Scientist: The target is a KTSC domain-containing protein from a Betaproteobacteria bacterium: MQQKRFSSGAIRTASYKAAEQELELTFNHGGMKLYRSVPAAVWERFCAAPNPASYWEDRIAEEYPERQLAAASKSGARAKLDSLFGAPEDANHKA

The starting nanobody, numbered sequentially along its chain, is: EVQLVESGGGLVQPGGSLRLSCAASGFTFSSYSHAWFRQAPGKEREFVAESTRRGTLVYGASVVGRFTMSRDDSKNTVYLQMNSLRAEDTAVYYCAAYLGSGGGDNYDYWGQGTLVTVSS

A model of the two together, with the target as the first chain:
């Protein structure tokens, strides 16, 4: 697995698993994206690009399958769902 | 029919400059990423430069700082300005275009190449 940390721009870090051809991006605004079927040559150009966020937008984001990942704040979403559905409605609703 | 036609190759002295052109036809030029590759005799093809469809530039480590790629969408042409040429830059230079709709790194169209010889 190869990793790169970016000092500026929208992307904070990138991790690439060559055997799986998977590229994981973390963003400074939060959130993560995982791309499949990313060739090693594309990873190498992404790392060499003077503007990696622009390269990602142009050559990766629309060209390779993205796996949907929850934002880093999973516990907030789950807690909200539990509060909406976890409270029993003991009040009778008769038709 | 898609065509990519390179021009501008030739013989140049070490330290000299050349500008290559690649005229494109038969496809929507602005929708493609464009790249330059080169191949020296007996060697594998080497990535030189890429301009994405929105103009993001990437260079190979062996040419960064010496070569500049540009594109002119109104003329359907990409350029490679080669400065500070060295004997190691001697190769056939190829223009390529890539749409990106398959998840691979195979360029869809290739030109026939233009020879650059840097003579010491």

Colleague: All structures and binding outcomes here are computed predictions, with no measurements behind them.

Scientist: How does a mutant with Y98T and G104N in CDR3 rank against the start? Y98 lies against target R59 and hydrogen-bonds to E63, while G104's backbone bonds to target Y64.

Colleague: Above it in predicted binding, so this becomes the parent sequence. T98 only grazes target R59, and N104 grazes Q21 and P39. Binder Y107 switches its hydrogen bond from target R45 to R59. The loop may settle better, but neither edit can be credited alone.

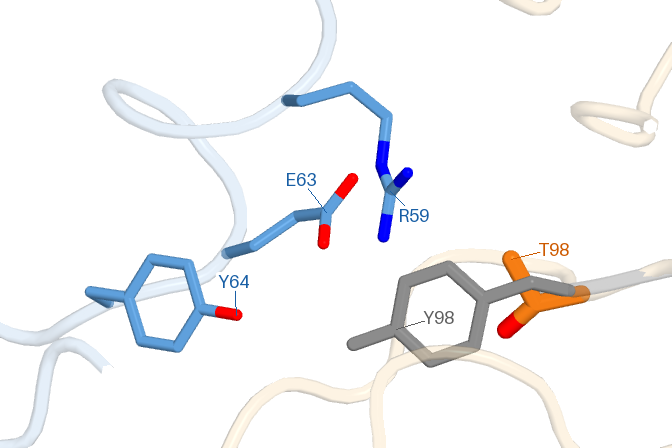
Y98T near target R59, E63 and Y64, with the old side chain gray, the new one orange and target residues blue. Only one of the repeated predictions is pictured each time, with dashes for its possible hydrogen bonds; the text goes by what most predictions agree on, which may be fewer bonds.

Scientist: What happens with G102S, N104D and N106Y in CDR3? G102 brushes target E63 and Y64, N104 brushes Q21 and P39, and N106 hydrogen-bonds to R45.

Colleague: Predicted binding drops sharply. S102 and Y106 make no lasting contact, and D104 just skims target P39. Losing the bond to R45 may contribute, though the edits are confounded.

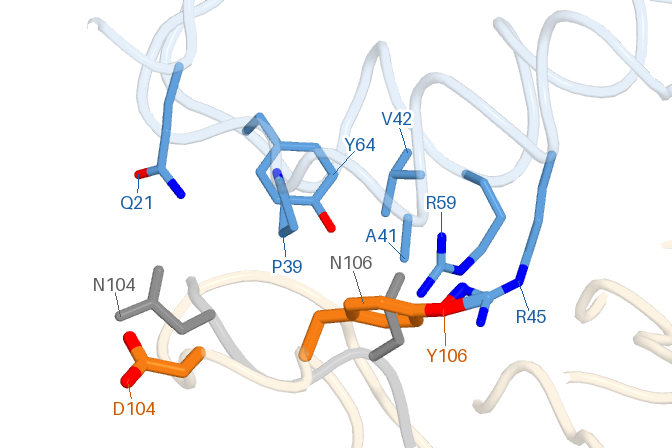
N106Y and N104D with target Q21, P39, A41, V42, R45, R59 and Y64.

Scientist: Where does Y107Q stand? That CDR3 tyrosine hydrogen-bonds to target R59.

Colleague: Far behind the parent sequence in the predictions, with no reliable binding pose. Glutamine can also hydrogen-bond, so the ring's reach or its support of the loop probably matters.

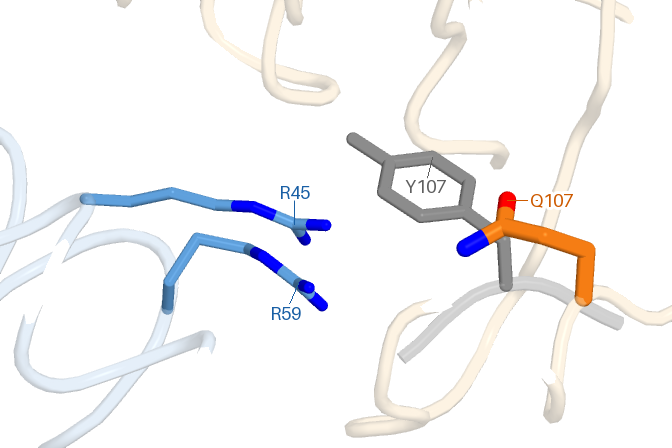
Y107Q beside target R45 and R59.

Scientist: Does N104K gain affinity? The asparagine only grazes target Q21 and P39.

Colleague: Yes, predicted affinity improves, and K104 is carried forward. The lysine has no persistent partner on the target, so the contacts don't explain the gain.

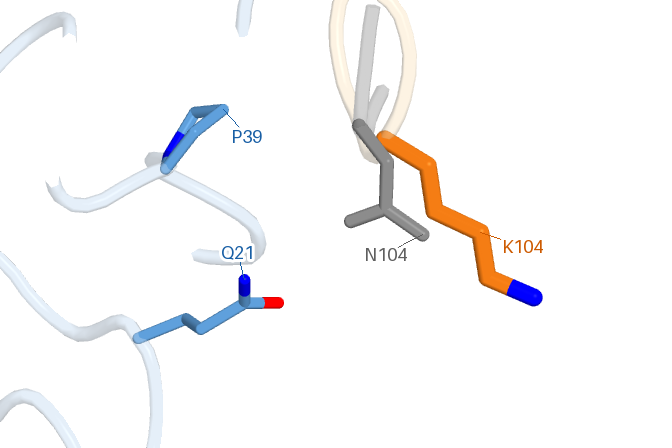
N104K near target Q21 and P39.

Scientist: Is a mutant with Y59H in CDR2 and G100D and G103A in CDR3 worse? Binder Y59 brushes target A48, G100 brushes target E63, and G103 has no regular partner.

Colleague: Yes, it is predicted to be much worse, and cannot be placed with confidence. D100 might be repelled by target E63, or the loop may need its flexible glycines.

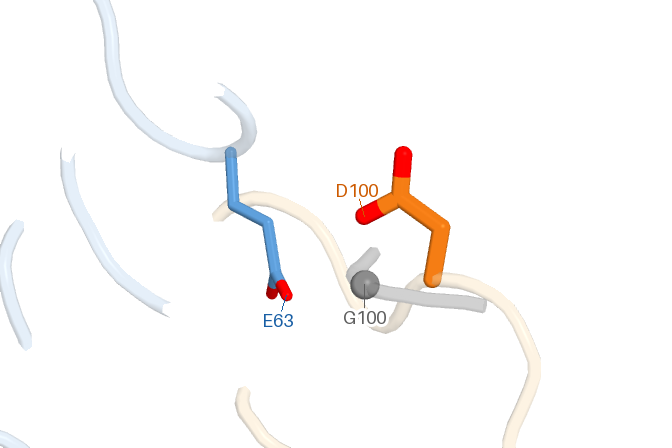
G100D next to target E63.

Scientist: Is binding worse or better with R53K and T56H in CDR2, plus N106G? R53 bonds to target D58's backbone and forms salt bridges with E62 and E63. T56 rests on target S54 and Y55 and hydrogen-bonds to D58. N106 now touches target V42 and bonds to R45 and Y64.

Colleague: Better, by prediction, and all three edits join the parent sequence. K53 keeps the bridge to target E62, H56 keeps the bond to D58, and G106's backbone bonds to R59. Binder E50 gains packing on target R45, and S101 gains bonds to E63. Glycine may let CDR3 sit closer, though its share isn't isolated.

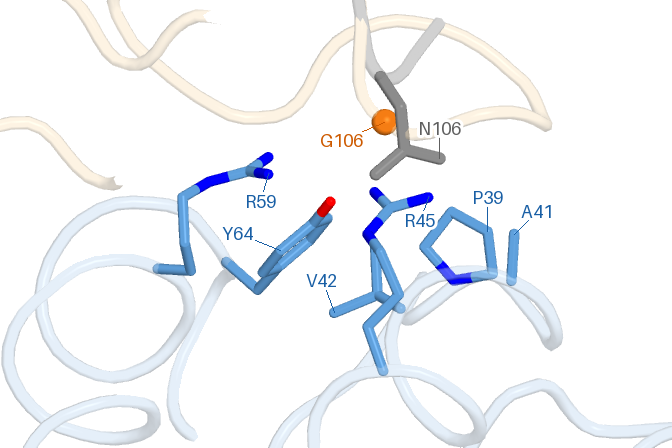
N106G among target P39, A41, V42, R45, R59 and Y64.

Scientist: How do R54L and G106S together rank? R54, in CDR2, forms a salt bridge with target D58, and G106 has that backbone bond to R59.

Colleague: Far below the parent sequence, as modelled, with no dependable pose. Leucine cannot pair with a carboxylate, and serine may crowd the loop. Either could be responsible.

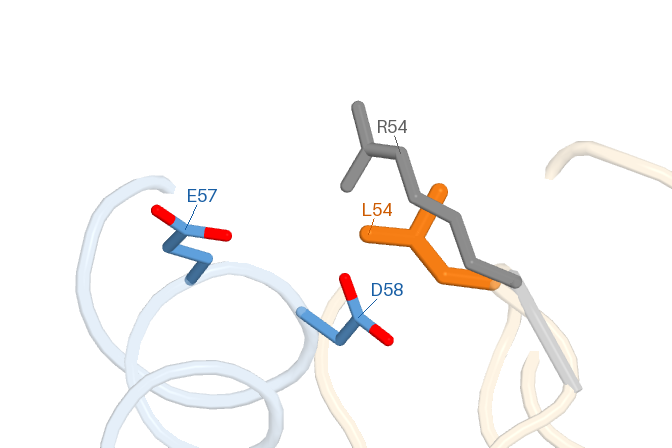
R54L, overlaid on the parent pose, near target E57 and D58.

Scientist: Suppose G106Y alone replaces the glycine bonded to target R59. What happens?

Colleague: Computed binding falls steeply. Y106 finds no steady partner, and binder E50 loses its salt bridge to target R45 and its bond to Y55. Bulk here seems to disturb neighboring contacts.

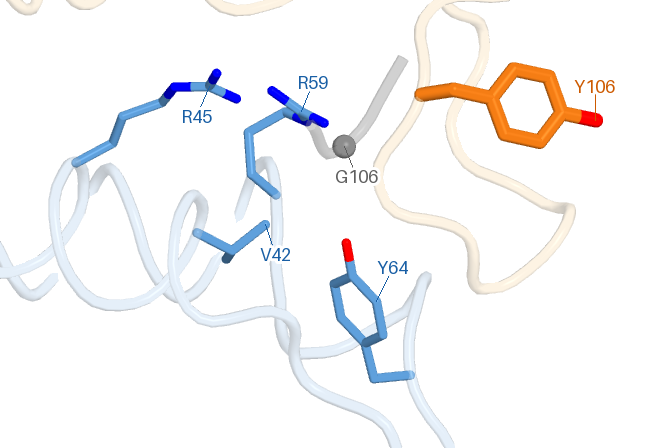
G106Y with target V42, R45, R59 and Y64.

Scientist: Where does D105V stand? This CDR3 aspartate hydrogen-bonds to target R45 through its backbone.

Colleague: About level in predicted binding, so D105 stays. Valine keeps the backbone bond and packs against target A41, while binder Y107 gains contact with R45. The negative charge appears dispensable here.

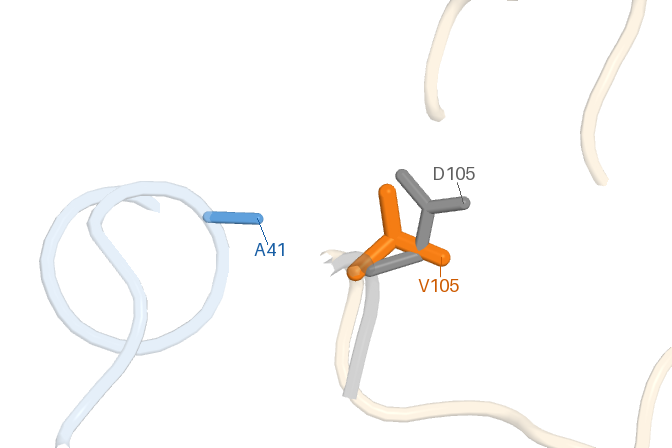
D105V beside target A41.

Scientist: Do E50D and G100K raise affinity? E50, in CDR2, bridges target R45 and R59 and hydrogen-bonds to Y55. G100 skims target E63.

Colleague: No, predicted affinity is greatly reduced. D50 retains only the bridge to target R59, and K100 merely brushes E62 and E63. Aspartate is probably too short to reach all three partners, though losing G100 may also hurt.

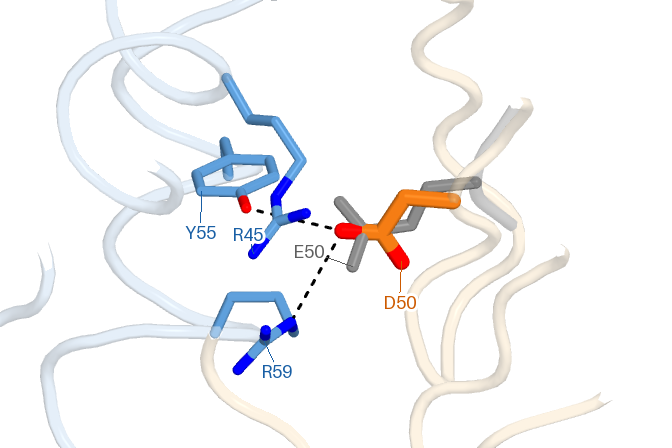
E50D facing target R45, Y55 and R59.

Scientist: Is S101V worse? This CDR3 serine bonds through its backbone to target E63 and Y64, and also bonds to E63's backbone.

Colleague: No, it is predicted to be roughly equivalent, and S101 stays. Valine preserves its own backbone bonds and packs on target E63, while binder R54 gains a bridge to E62. The main chain probably does most of the work here.

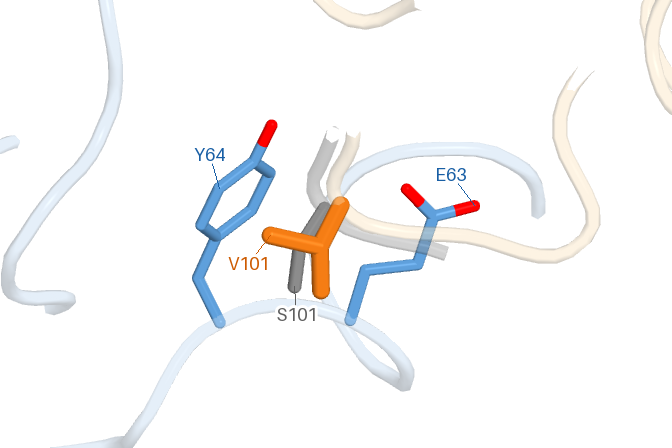
S101V against target E63 and Y64.

Scientist: Worse or better with S33W in CDR1 and K104L? S33 lightly touches target R59 and E63, and K104 now grazes P39 and A41.

Colleague: Much worse in the predictions, with no convincing pose. Tryptophan may be too large for the space by target R59, but the lysine's loss could matter too.

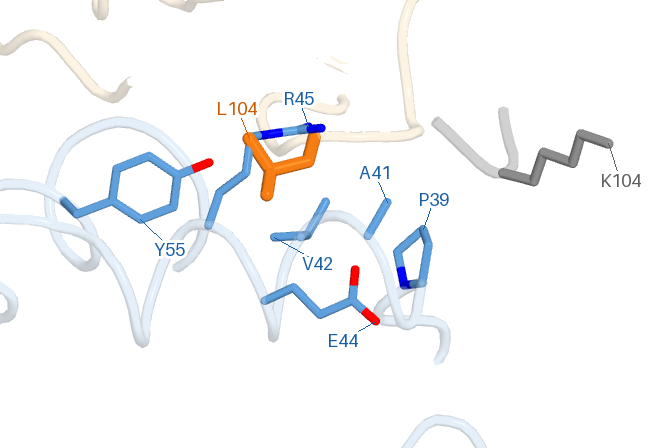
K104L, overlaid on the parent pose, with target P39, A41, V42, E44, R45 and Y55.

Scientist: How does the mutant with R54Y, L57E and S101T rank? R54 pairs with target D58, L57 in CDR2 grazes target P50, and S101 bonds to target E63 and Y64.

Colleague: Far below the parent sequence in computed binding, and its placement is uncertain. Since position 101 tolerates the similarly shaped valine, suspicion falls more on the lost salt bridge or the new charge at 57.

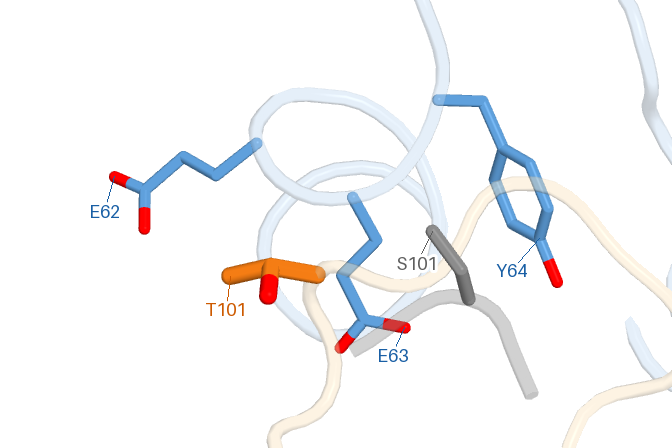
S101T, overlaid on the parent pose, near target E62, E63 and Y64.

Scientist: What happens with S33R, plus L99R and G103Y in CDR3? S33 skims target R59 and E63, L99 skims E63, and G103 skims P39.

Colleague: Predicted binding decreases greatly. R33 bridges to target E63 but presses against the positive R59. R99 has no stable contact, and Y103 lies on target Y64 and P65. In CDR2, E50 loses packing on target R45, T52 loses packing on R59, and K53 loses its bridge to E62. Repulsion and crowding may outweigh the new contacts.

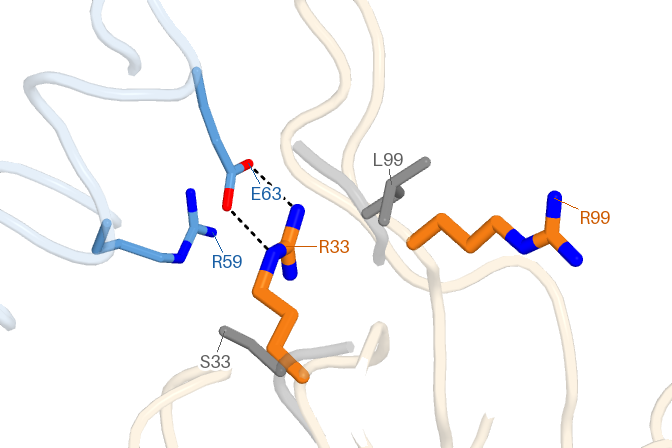
S33R and L99R near target R59 and E63.

Scientist: Where does S33D stand, given serine's light contact with those same two residues?

Colleague: Roughly level, as predicted, so S33 stays. D33 bridges to target R59 but sits near the negative E63. Binder K53 and R54 gain bridges to target E63 and E62, while T52 loses packing on R59 and S101 loses a bond to E63. Gains and losses seem to cancel.

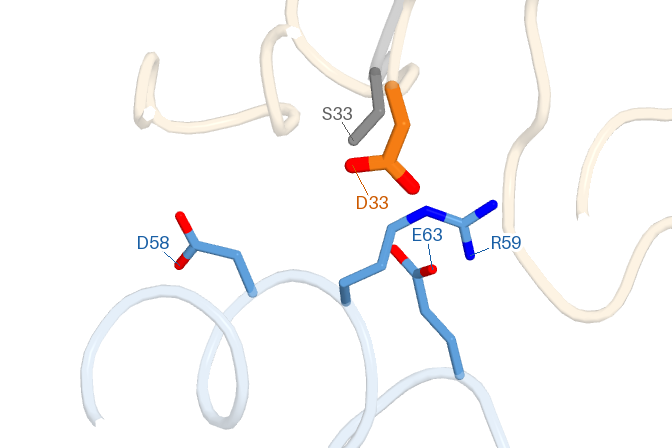
S33D with target D58, R59 and E63.

Scientist: Does T52N gain affinity? This CDR2 threonine nestles against target Y55, D58 and R59 and hydrogen-bonds to D58.

Colleague: No, predicted affinity falls sharply, and no trustworthy pose emerges. The longer, unbranched-at-the-base asparagine probably cannot reproduce threonine's snug fit and hydroxyl bond.

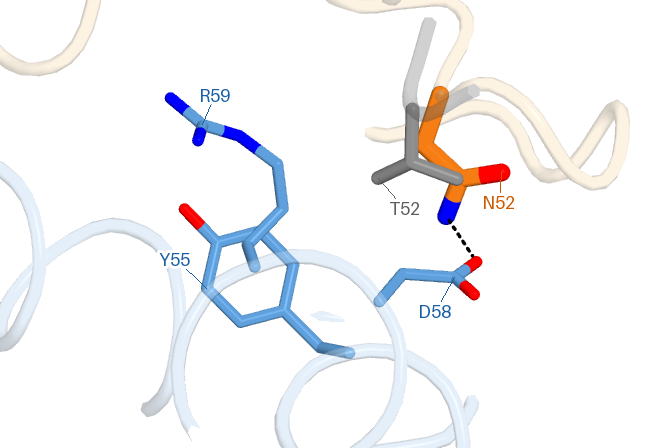
T52N among target Y55, D58 and R59.

Scientist: Is T52S worse, with serine facing those three residues instead?

Colleague: Yes, it is predicted to be worse, though less so than T52N. S52 keeps the bond to target D58 but loses packing on Y55 and R59, even as binder Y107 gains a bond to R59. Threonine's methyl group apparently matters alongside its hydroxyl.

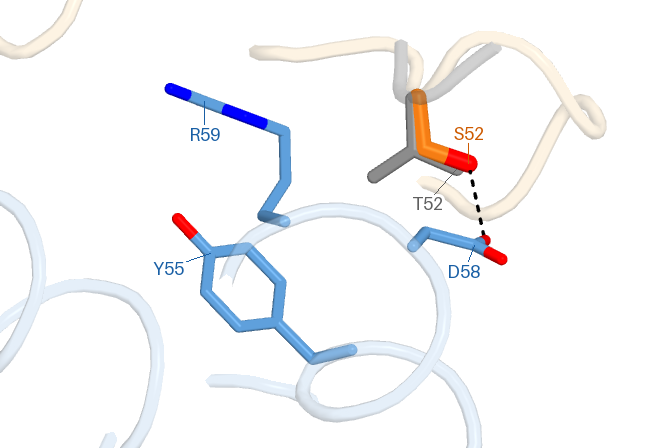
T52S among target Y55, D58 and R59.

Scientist: Is binding worse or better with S33P, at the serine that brushes target R59 and E63?

Colleague: Worse, by prediction. P33 packs on target R59, but binder T52 loses its own packing there, and S101 trades a bond to target E63 for contact with Y64. Proline's rigid ring may shift the neighboring loops.

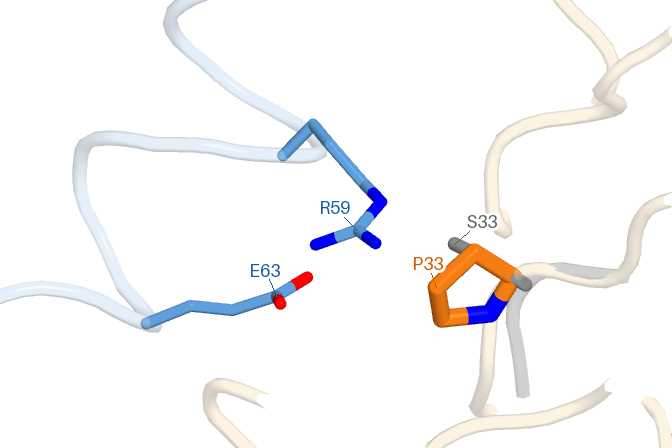
S33P near target R59 and E63.

Scientist: Which design is best overall?

Colleague: The one carrying R53K, T56H, Y98T, G104K and N106G. It has a confidently modelled interface and is predicted to bind far better than the start: EVQLVESGGGLVQPGGSLRLSCAASGFTFSSYSHAWFRQAPGKEREFVAESTKRGHLVYGASVVGRFTMSRDDSKNTVYLQMNSLRAEDTAVYYCAATLGSGGKDGYDYWGQGTLVTVSS

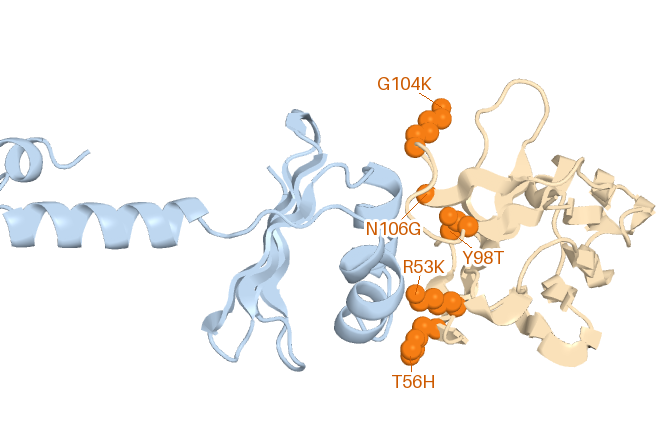
The final complex, with the target pale blue, the binder pale orange and side chains that differ from the start as orange spheres.

Scientist: So what does this target want from a binder?

Colleague: The predictions favor a CDR2 that complements its charged helices. Binder E50 spans target R45, Y55 and R59, and T52 supplies both a hydroxyl for D58 and close packing. Positive side chains at binder 53 and 54 meet target E62 and D58, and H56 adds a bond to D58. Framework F47 covers target R45, while V58 packs against R45, A48, A49 and Y55.

In CDR3, they favor glycine at 106, tyrosine at 107 and lysine over asparagine at 104. Positions 101 and 105 bind mainly through the backbone, and each tolerates valine.

They disfavor tyrosine at 106, glutamine at 107, serine or asparagine at 52, and proline at 33. With less certainty, because these edits come in combinations, they also argue against shortening E50, removing R54's charge, putting large residues at 33, or replacing the glycines at 100, 102 and 103.